# Designing a minibinder against a DUF4352 protein

The target is a DUF4352 domain-containing protein from *Mesorhizobium ephedrae*.

Target sequence: MAASQPAPLKIVGAGEEVDTGRWRVAATGAGFKPADAKAAGYLDRQNLLFVRLRFTNLSAASSNAYVSVASLDLPADGLEAPTYLLARDGAMVFDLHPDMPEDVVAAWKWPEGRAVPQTLRVTFAGQLYKRRDNLYGAPGWFPADPAAAVDLPVKTVAAQ

Starting binder: MSREENRELFRRLLSGVEVASEEEMEAFFSKLSERRQRFLLRQIEKHLAAAGEDLPETKEKLMYALQQAYGYGSDLSDEAFEEEVEKQIKRYL

This is the structural model for those sequences.
């Protein structure tokens, strides 16, 4: 009987939906916005690497825990967490409601002087619901192994 | 200070924010424990006072920071959540 081993990382296509446990997610595109192209508020005048995502909340409660799902598979030096905006109007994303798909943009401030990749891998974290916490027995959502990754071409947005 | 008083102060301090509706801000704040509400209010008061001019931009940045901190830290201990709030505020301001 073979020893238990970590599952190989599943690679999915652009737009292909992945069930991460708490969220159904798809990444539909990636791009780079130079600082002189327009963006919403705080993000204006910033170099941004961004990923367009579709999230569906698979849990029974409204939540913003989608912020922990997508990460970039590249060196983290100089990168902070992304800011999430609704794709349709650039408004700030708050909670997403159960069973209601939403298109969002995750935007990372891109460090000055760092080369922009031609292809970007995005990894989707898994989340596991546990009926008990070992310490207190409380139910909740906990991190799990990555559910999948997707490779996306990076398209540069024209300057304004 | 009661939860009702905390809610009213939050609404007053961040009045005029455009990136979120009043309903969204209310729902966000009401999910927090009383301890976390008080901590957020102290942080908001501190940074609005330190901004010099009371700028709409500072309010917008604070709202971004608090939403991000909630996303990353809501399920953590109170101390870790408070650290996440300070981290996100520093990032945005």
């Amino acid at each position: 009987m073979a020893a238990s081993q970590p599952a190989p990382l599943k690679i999915v296509g652009a737009g292909e939906e992945v069930d991460t446990g708490r969220w159904r997610v798809a990444a539909t595109g990636a791009g780079f916005k130079p600082a002189d192209a327009k963006a919403a508020g705080y993000l204006d005048r910033q170099n941004l690497l961004f990923v367009r995502l579709r999230f569906t909340n698979l849990s029974a409660a409204s939540s913003n825990a989608y912020v922990s799902v997508a990460s970039l598979d590249l060196p983290a030096d100089g990168l902070e967490a992304p800011t999430y905006l609704l794709a349709r109007d650039g408004a700030m994303v708050f909670d997403l409601h159960p069973d209601m798909p939403e298109d969002v943009v995750a935007a990372w401030k891109w460090p000055e002087g760092r080369a922009v990749p031609q292809t970007l891998r995005v990894t989707f974290a898994g989340q596991l619901y546990k009926r008990r916490d070992n310490l207190y027995g409380a139910p909740g959502w906990f991190p799990a192994d990555p559910a999948a990754a997707v490779d996306l071409p990076v398209k540069t947005v024209a300057a304004q | 200070m009661s939860r009702e008083e905390n809610r009213e102060l939050f609404r007053r301090l961040l009045s005029g924010v455009e990136v979120a509706s009043e309903e969204e801000m209310e729902a966000f704040f009401s999910k927090l424990s009383e301890r976390r509400q008080r901590f957020l209010l102290r942080q908001i008061e501190k940074h609005l006072a330190a901004a010099g001019e009371d700028l709409p931009e500072t309010k917008e940045k604070l709202m971004y920071a608090l939403q991000q901190a909630y996303g990353y830290g809501s399920d953590l201990s109170d101390e870790a959540f408070e650290e996440e709030v300070e981290k996100q505020i520093k990032r945005y301001l």

Every structure and binding outcome here is a computed prediction, not a laboratory measurement.

## Helix 5 and the target's Glu80

The first candidate combines K31Q and Y92Q. The binder's Lys31 forms a salt bridge with the target's Asp95, while Tyr92 rests against the target's Tyr42 and hydrogen bonds to Thr83. Together, the mutations make for a worse predicted binder. The model finds no reliable docking position, and the lost charge, the lost ring or both could be responsible.

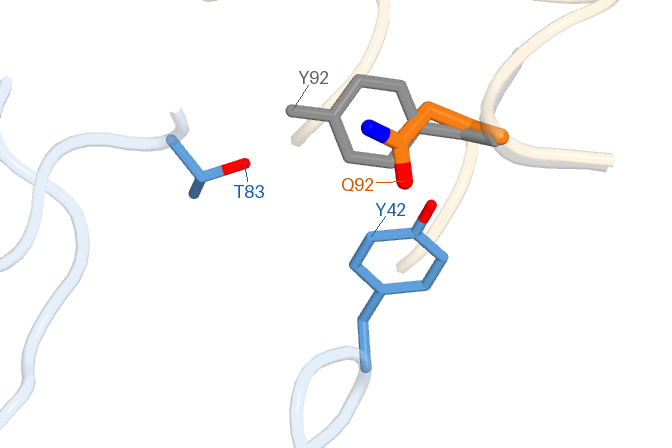
Y92Q, laid onto the earlier design's pose, with the old side chain in gray, the new one in orange and the target's Tyr42 and Thr83 in blue. The close-ups each come from a single predicted structure, whose polar contacts are dashed; only those that persist from model to model count as bonds in the text.

Next come E24S and R91Y. The binder's Glu24 only grazes the target's Phe94, whereas Arg91 lies against the target's Glu80 and Ala81, making a salt bridge to the former and a backbone hydrogen bond to the latter. The pair is predicted to reduce affinity. Placement is again uncertain, leaving the cause unclear.

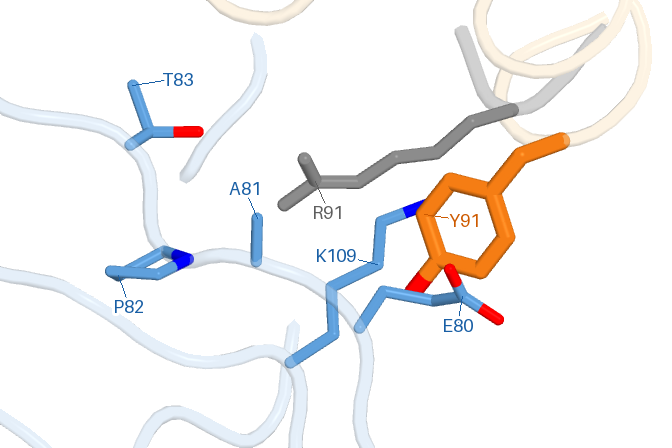
R91Y near the target's Glu80, Ala81 and Pro82.

R91H replaces the same arginine on its own, and is a neutral change for predicted binding. Histidine touches and hydrogen bonds to the target's Glu80, and the binder's Gly71 gains a backbone hydrogen bond to the target's Asn64. The salt bridge seems dispensable, but the starting design stays in place.

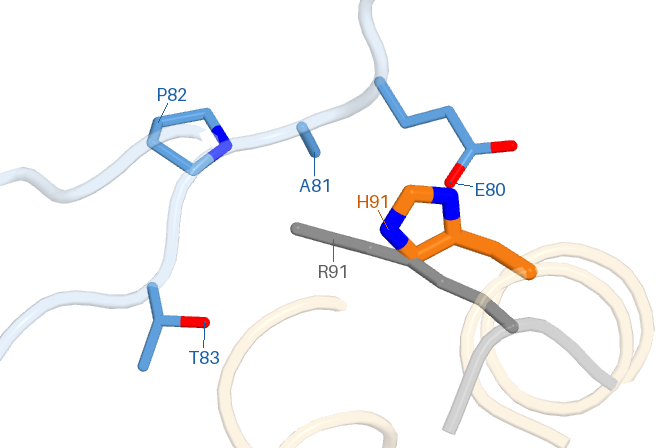
R91H beside the target's Glu80 and Ala81.

R91N and Y92F together alter the binder's contacts with the target's Glu80, Ala81, Tyr42 and Thr83. They make for a better predicted binder, and both are carried forward. Both new side chains touch the target only lightly, while the binder's Glu60 gains contact with the target's Tyr42. These contacts do little to explain the gain, and neither mutation can take sole credit.

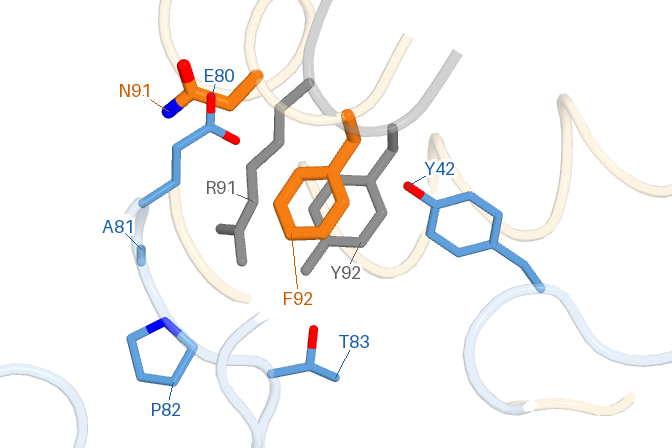
R91N and Y92F with the target's Tyr42, Glu80, Ala81 and Thr83.

## Along helix 4

Y70K replaces a binder tyrosine that lies against the target's Asn64, with a backbone hydrogen bond there and another hydrogen bond to Asp95. Compared with the best design so far, it is predicted to reduce affinity sharply. No dependable pose emerges. Lysine might seem a natural partner for aspartate, but it probably cannot replace the ring's broad surface.

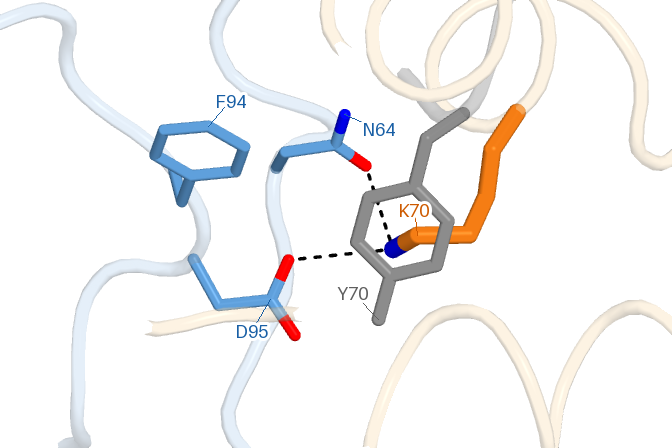
Y70K near the target's Asn64, Phe94 and Asp95.

Q67Y changes a binder glutamine that hydrogen bonds to the backbone of the target's Tyr84 and Val93 and contacts Tyr84, Met92 and Phe94. It is a setback for predicted binding. Tyrosine keeps the Met92 and Phe94 contacts but bonds to Asn64 and Asp95 instead, and the binder's Val19 and Phe28 lose interactions with the target. A ring likely fits poorly where a slim amide could reach the backbone.

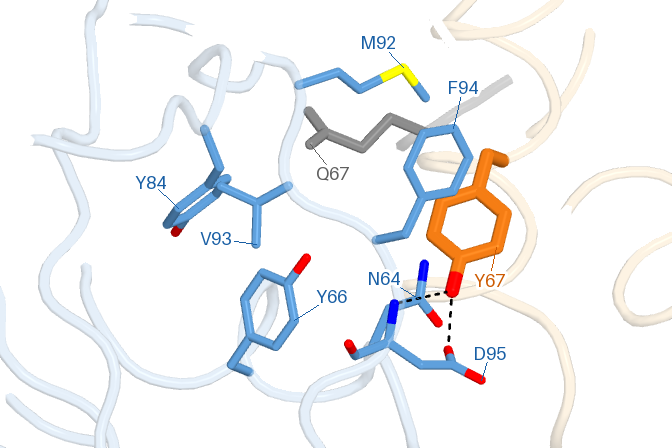
Q67Y among the target's Asn64, Tyr84, Met92, Val93, Phe94 and Asp95.

K61E reverses the charge of a binder lysine that leans on the target's Tyr42. The result is a far worse predicted binder, with no trustworthy pose. An aromatic face generally welcomes lysine's long chain and positive charge more than a carboxylate, which may explain the drop.

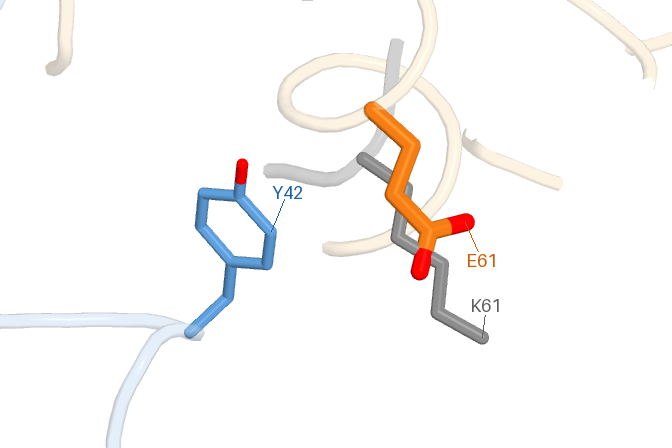
K61E beside the target's Tyr42.

G71N adds a side chain where the binder's glycine just brushes the target's Asn64, Ala65 and Val67. It is predicted to enhance affinity greatly and joins the best design so far. Asparagine nestles against the target's Val67 and hydrogen bonds to the backbone of Val93. Nearby, the binder's Gln68 shifts its hydrogen bond from the target's Pro82 backbone to Ala81, and Tyr72 takes over at Pro82. The small amide seems to fill a vacancy while satisfying an exposed backbone group.

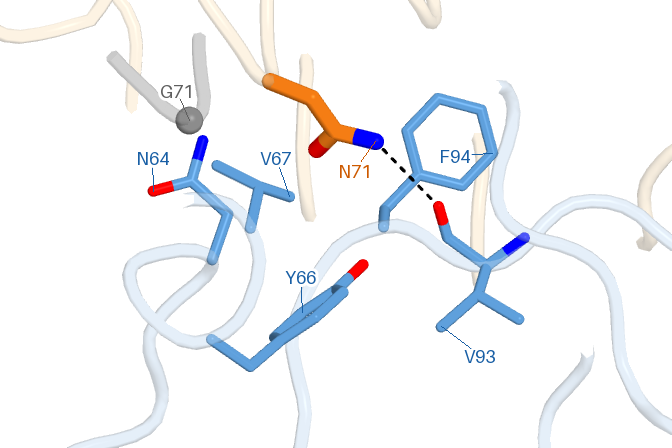
G71N with the target's Asn64, Val67 and Val93.

M63I and Q67F change two binder residues that touch the target's Met92; Gln67 also contacts Phe94 and bonds to the Tyr84 and Val93 backbone. The pair is a major setback for predicted binding. Isoleucine makes no lasting contact, phenylalanine retains only Met92, and the binder's Val19 and Ala20 let go of that residue. Losing the amide's hydrogen bonds is a plausible cause, though M63I may contribute.

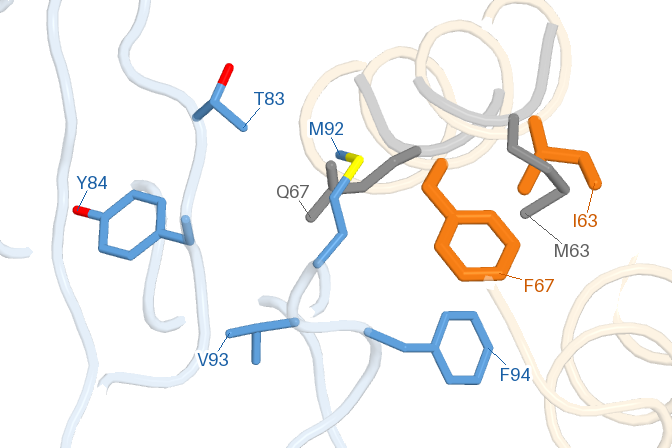
Q67F and M63I near the target's Tyr84, Met92, Val93 and Phe94.

## Helix 2 and the target's Phe94

E24K and K31P arrive together. The binder's Glu24 now lies against the target's Phe94, and Lys31 engages Asp95 and the backbone of Ser62. The mutations make for a worse predicted binder. The new lysine only skims the target's Leu86 and Met92, and proline makes no stable contact. Proline can also disrupt a helix, but the two effects cannot be separated.

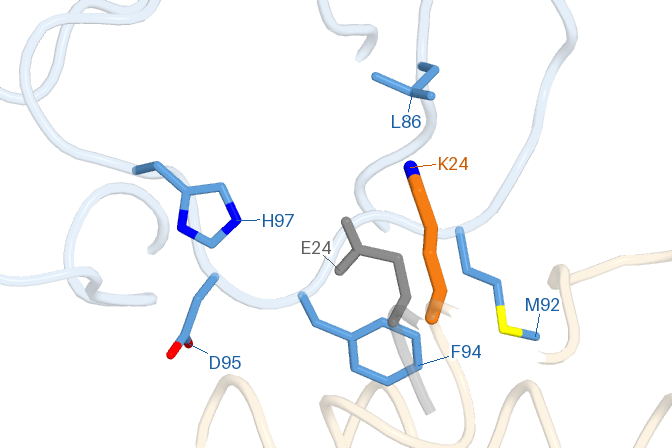
E24K near the target's Leu86, Met92, Phe94 and His97.

F28M swaps out a binder ring that rests on the target's Phe94. It is predicted to enhance affinity and is kept. Methionine preserves the contact, the binder's Met25 and Met63 join it, and Glu24 gains a hydrogen bond to the target's His97. A flexible chain may let its neighbors settle more closely around the target's ring.

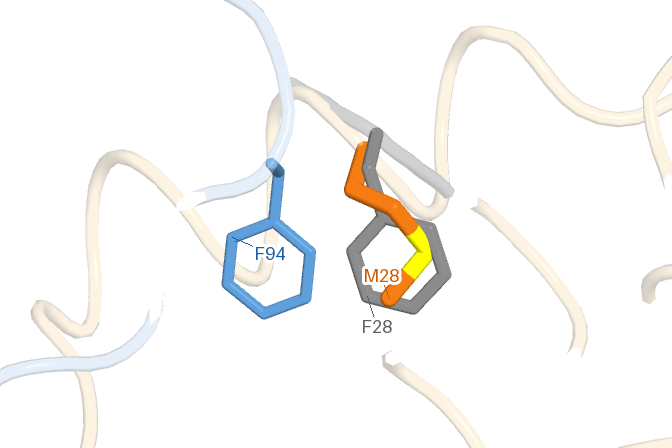
F28M against the target's Phe94.

M25R is paired with Q67F. Both original binder residues touch the target's Phe94, and Gln67 also has its Met92 contact and backbone hydrogen bonds. This is a large setback for predicted binding. Arginine finds no consistent partner, phenylalanine touches only Met92, and the binder's Glu24 loses its bond to the target's His97. Either a charge beside the hydrophobic patch or the missing amide could be to blame.

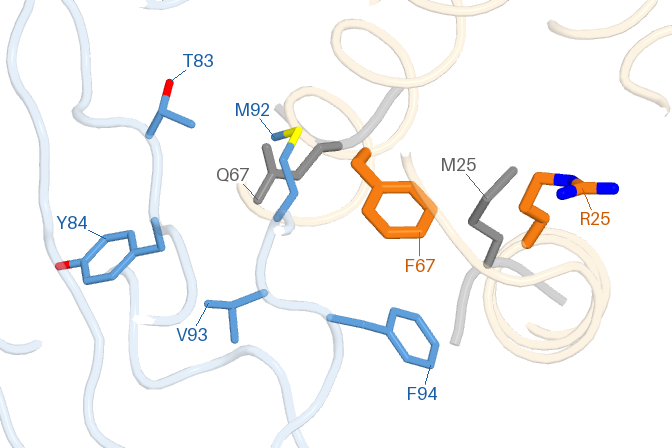
Q67F and M25R near the target's Tyr84, Met92, Val93 and Phe94.

## Helices 4 and 5, from the target's Tyr42 to Val93

E60D shortens a binder side chain in faint contact with the target's Gly41, Tyr42 and Met92. Predicted binding is essentially unchanged, and the mutation is not adopted. Aspartate merely brushes Met92, suggesting that little depended on the longer chain.

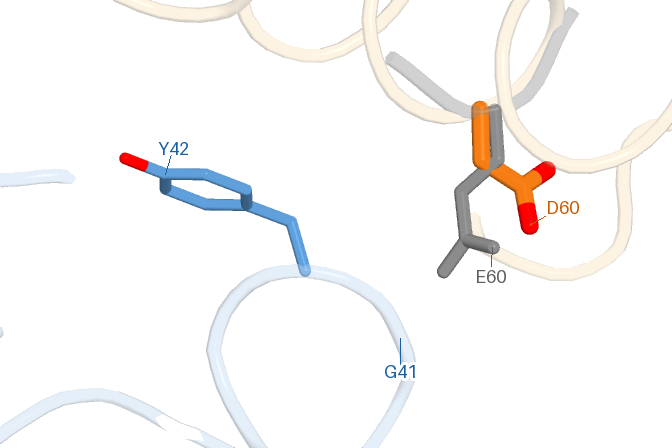
E60D near the target's Gly41 and Tyr42.

Y64F removes the hydroxyl from a binder ring that sits against the target's Tyr42, Thr83 and Met92. It is predicted to preserve affinity. Phenylalanine keeps those contacts and adds Leu85, so the hydroxyl appears unnecessary. With no clear gain, tyrosine stays.

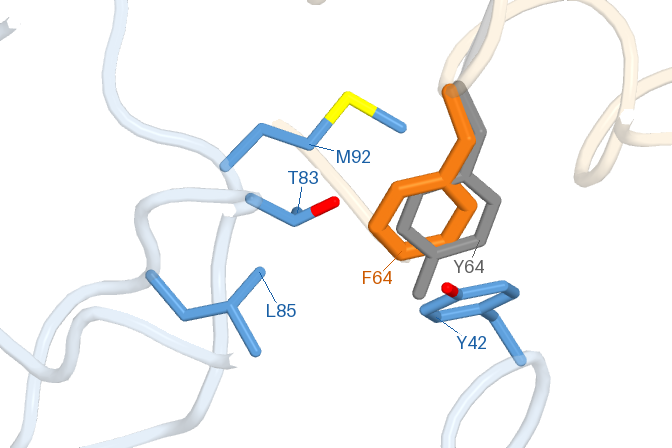
Y64F among the target's Tyr42, Thr83, Leu85 and Met92.

N71Y enlarges the binder asparagine that touches the target's Val67 and bonds to the Val93 backbone. It is a severe setback for predicted binding. Tyrosine keeps both interactions and adds the target's Tyr66 and Tyr84, yet the binder's Glu24, Gln68 and Tyr72 lose hydrogen bonds to the target. The bulky ring probably gains its own contacts by displacing the rest of the interface.

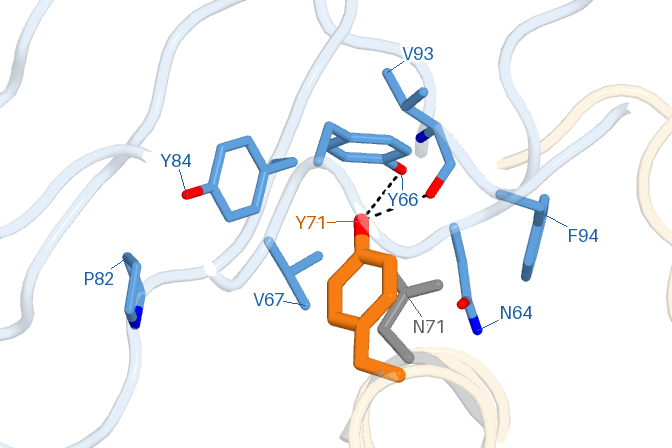
N71Y among the target's Tyr66, Val67, Tyr84 and Val93.

Y64I puts a branched side chain in place of the binder ring spanning the target's Tyr42, Thr83 and Met92. This makes for a worse predicted binder. Isoleucine no longer reaches Thr83, and although the binder's Gln68 picks up that contact, it loses its bond to the target's Ala81. Since phenylalanine is tolerated, the ring's shape and reach seem to matter.

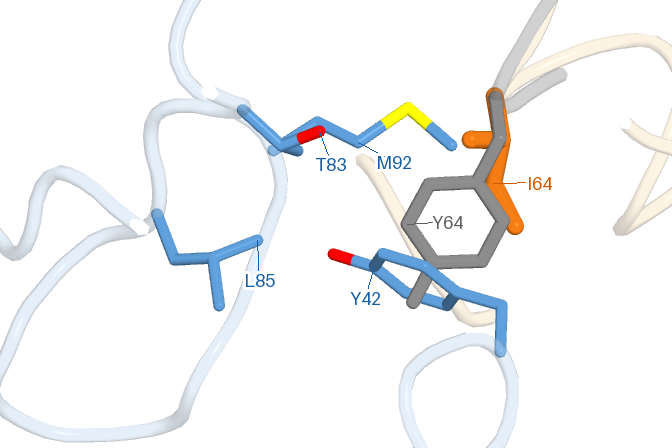
Y64I with the target's Tyr42, Thr83 and Met92.

F92W expands the binder ring next to the target's Tyr42. Affinity is predicted to hold steady, and phenylalanine is retained. Tryptophan additionally reaches the target's Leu43 and Lys109, and the binder's Glu57 forms a salt bridge with the target's Arg45. There seems to be room here, but little reward for filling it.

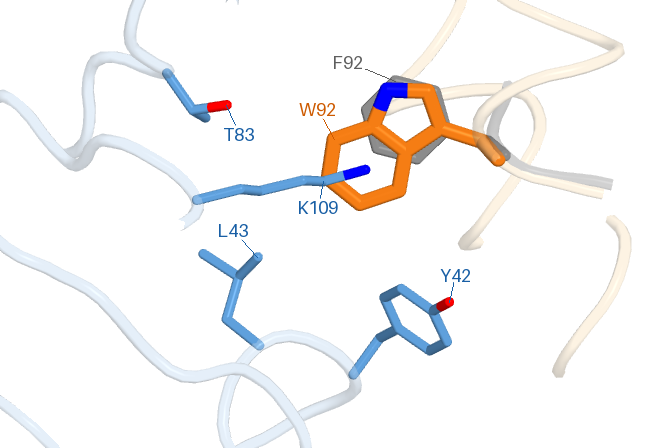
F92W beside the target's Tyr42, Leu43 and Lys109.

Q67N shortens the binder amide that bonds to the target's Tyr84 and Val93 backbone and touches Met92 and Phe94. It is neutral for predicted binding, so glutamine remains. Asparagine gives up the Tyr84 bond but keeps the rest. Every aromatic variant here loses both the Val93 bond and predicted affinity, hinting that this bond matters more.

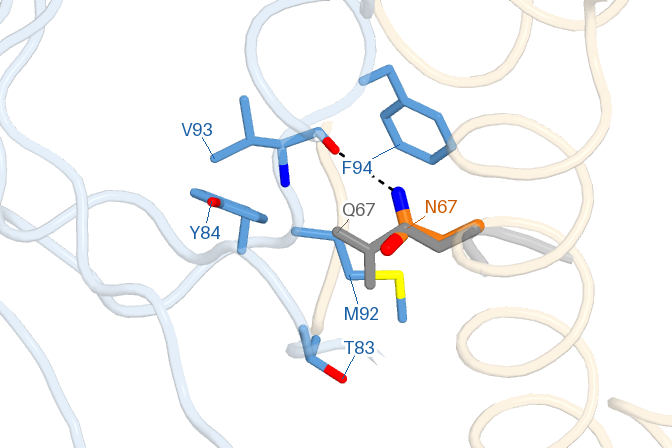
Q67N with the target's Tyr84, Met92, Val93 and Phe94.

## The interface as a whole

The best design overall carries F28M, G71N, R91N and Y92F. It is predicted to bind far better than the starting design, with a confidently modelled interface.

Final binder: MSREENRELFRRLLSGVEVASEEEMEAMFSKLSERRQRFLLRQIEKHLAAAGEDLPETKEKLMYALQQAYNYGSDLSDEAFEEEVEKQIKNFL

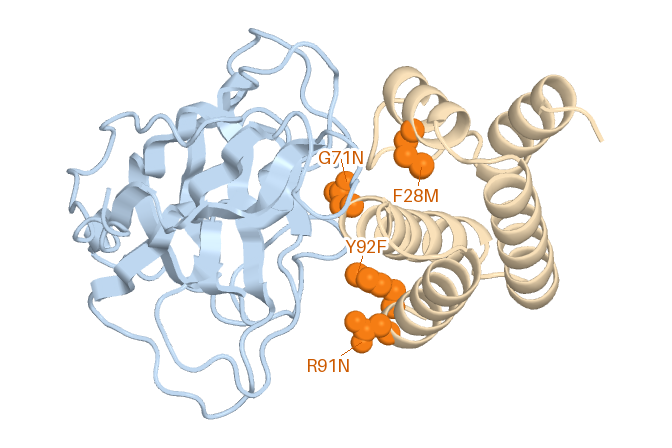
The final complex, with the target in pale blue, the binder in pale orange and the side chains that differ from the start as orange spheres.

The predictions favor a binder that surrounds the target's Met92 and Phe94 with mostly hydrophobic side chains, here Val19, Ala20, Met25, Met28 and Met63, with methionine preferred over phenylalanine at position 28. Beside this patch, they favor amides that reach the target's Val93 backbone: glutamine or asparagine at binder position 67, and asparagine at 71.

Rings suit other binder positions: tyrosine or phenylalanine at 64, tyrosine at 70, and phenylalanine or tryptophan at 92. Lys61 is worth keeping next to the target's Tyr42, and probably Lys31 next to Asp95, though Lys31 is never changed alone. Position 91 can meet the target's Glu80 with a neutral hydrogen-bonding side chain.

The predictions argue against aromatic rings at binder positions 67 and 71, glutamate at 61, lysine at 70 and isoleucine at 64. Above all, they discourage extra bulk that wins local contacts at the expense of the surrounding hydrogen bonds.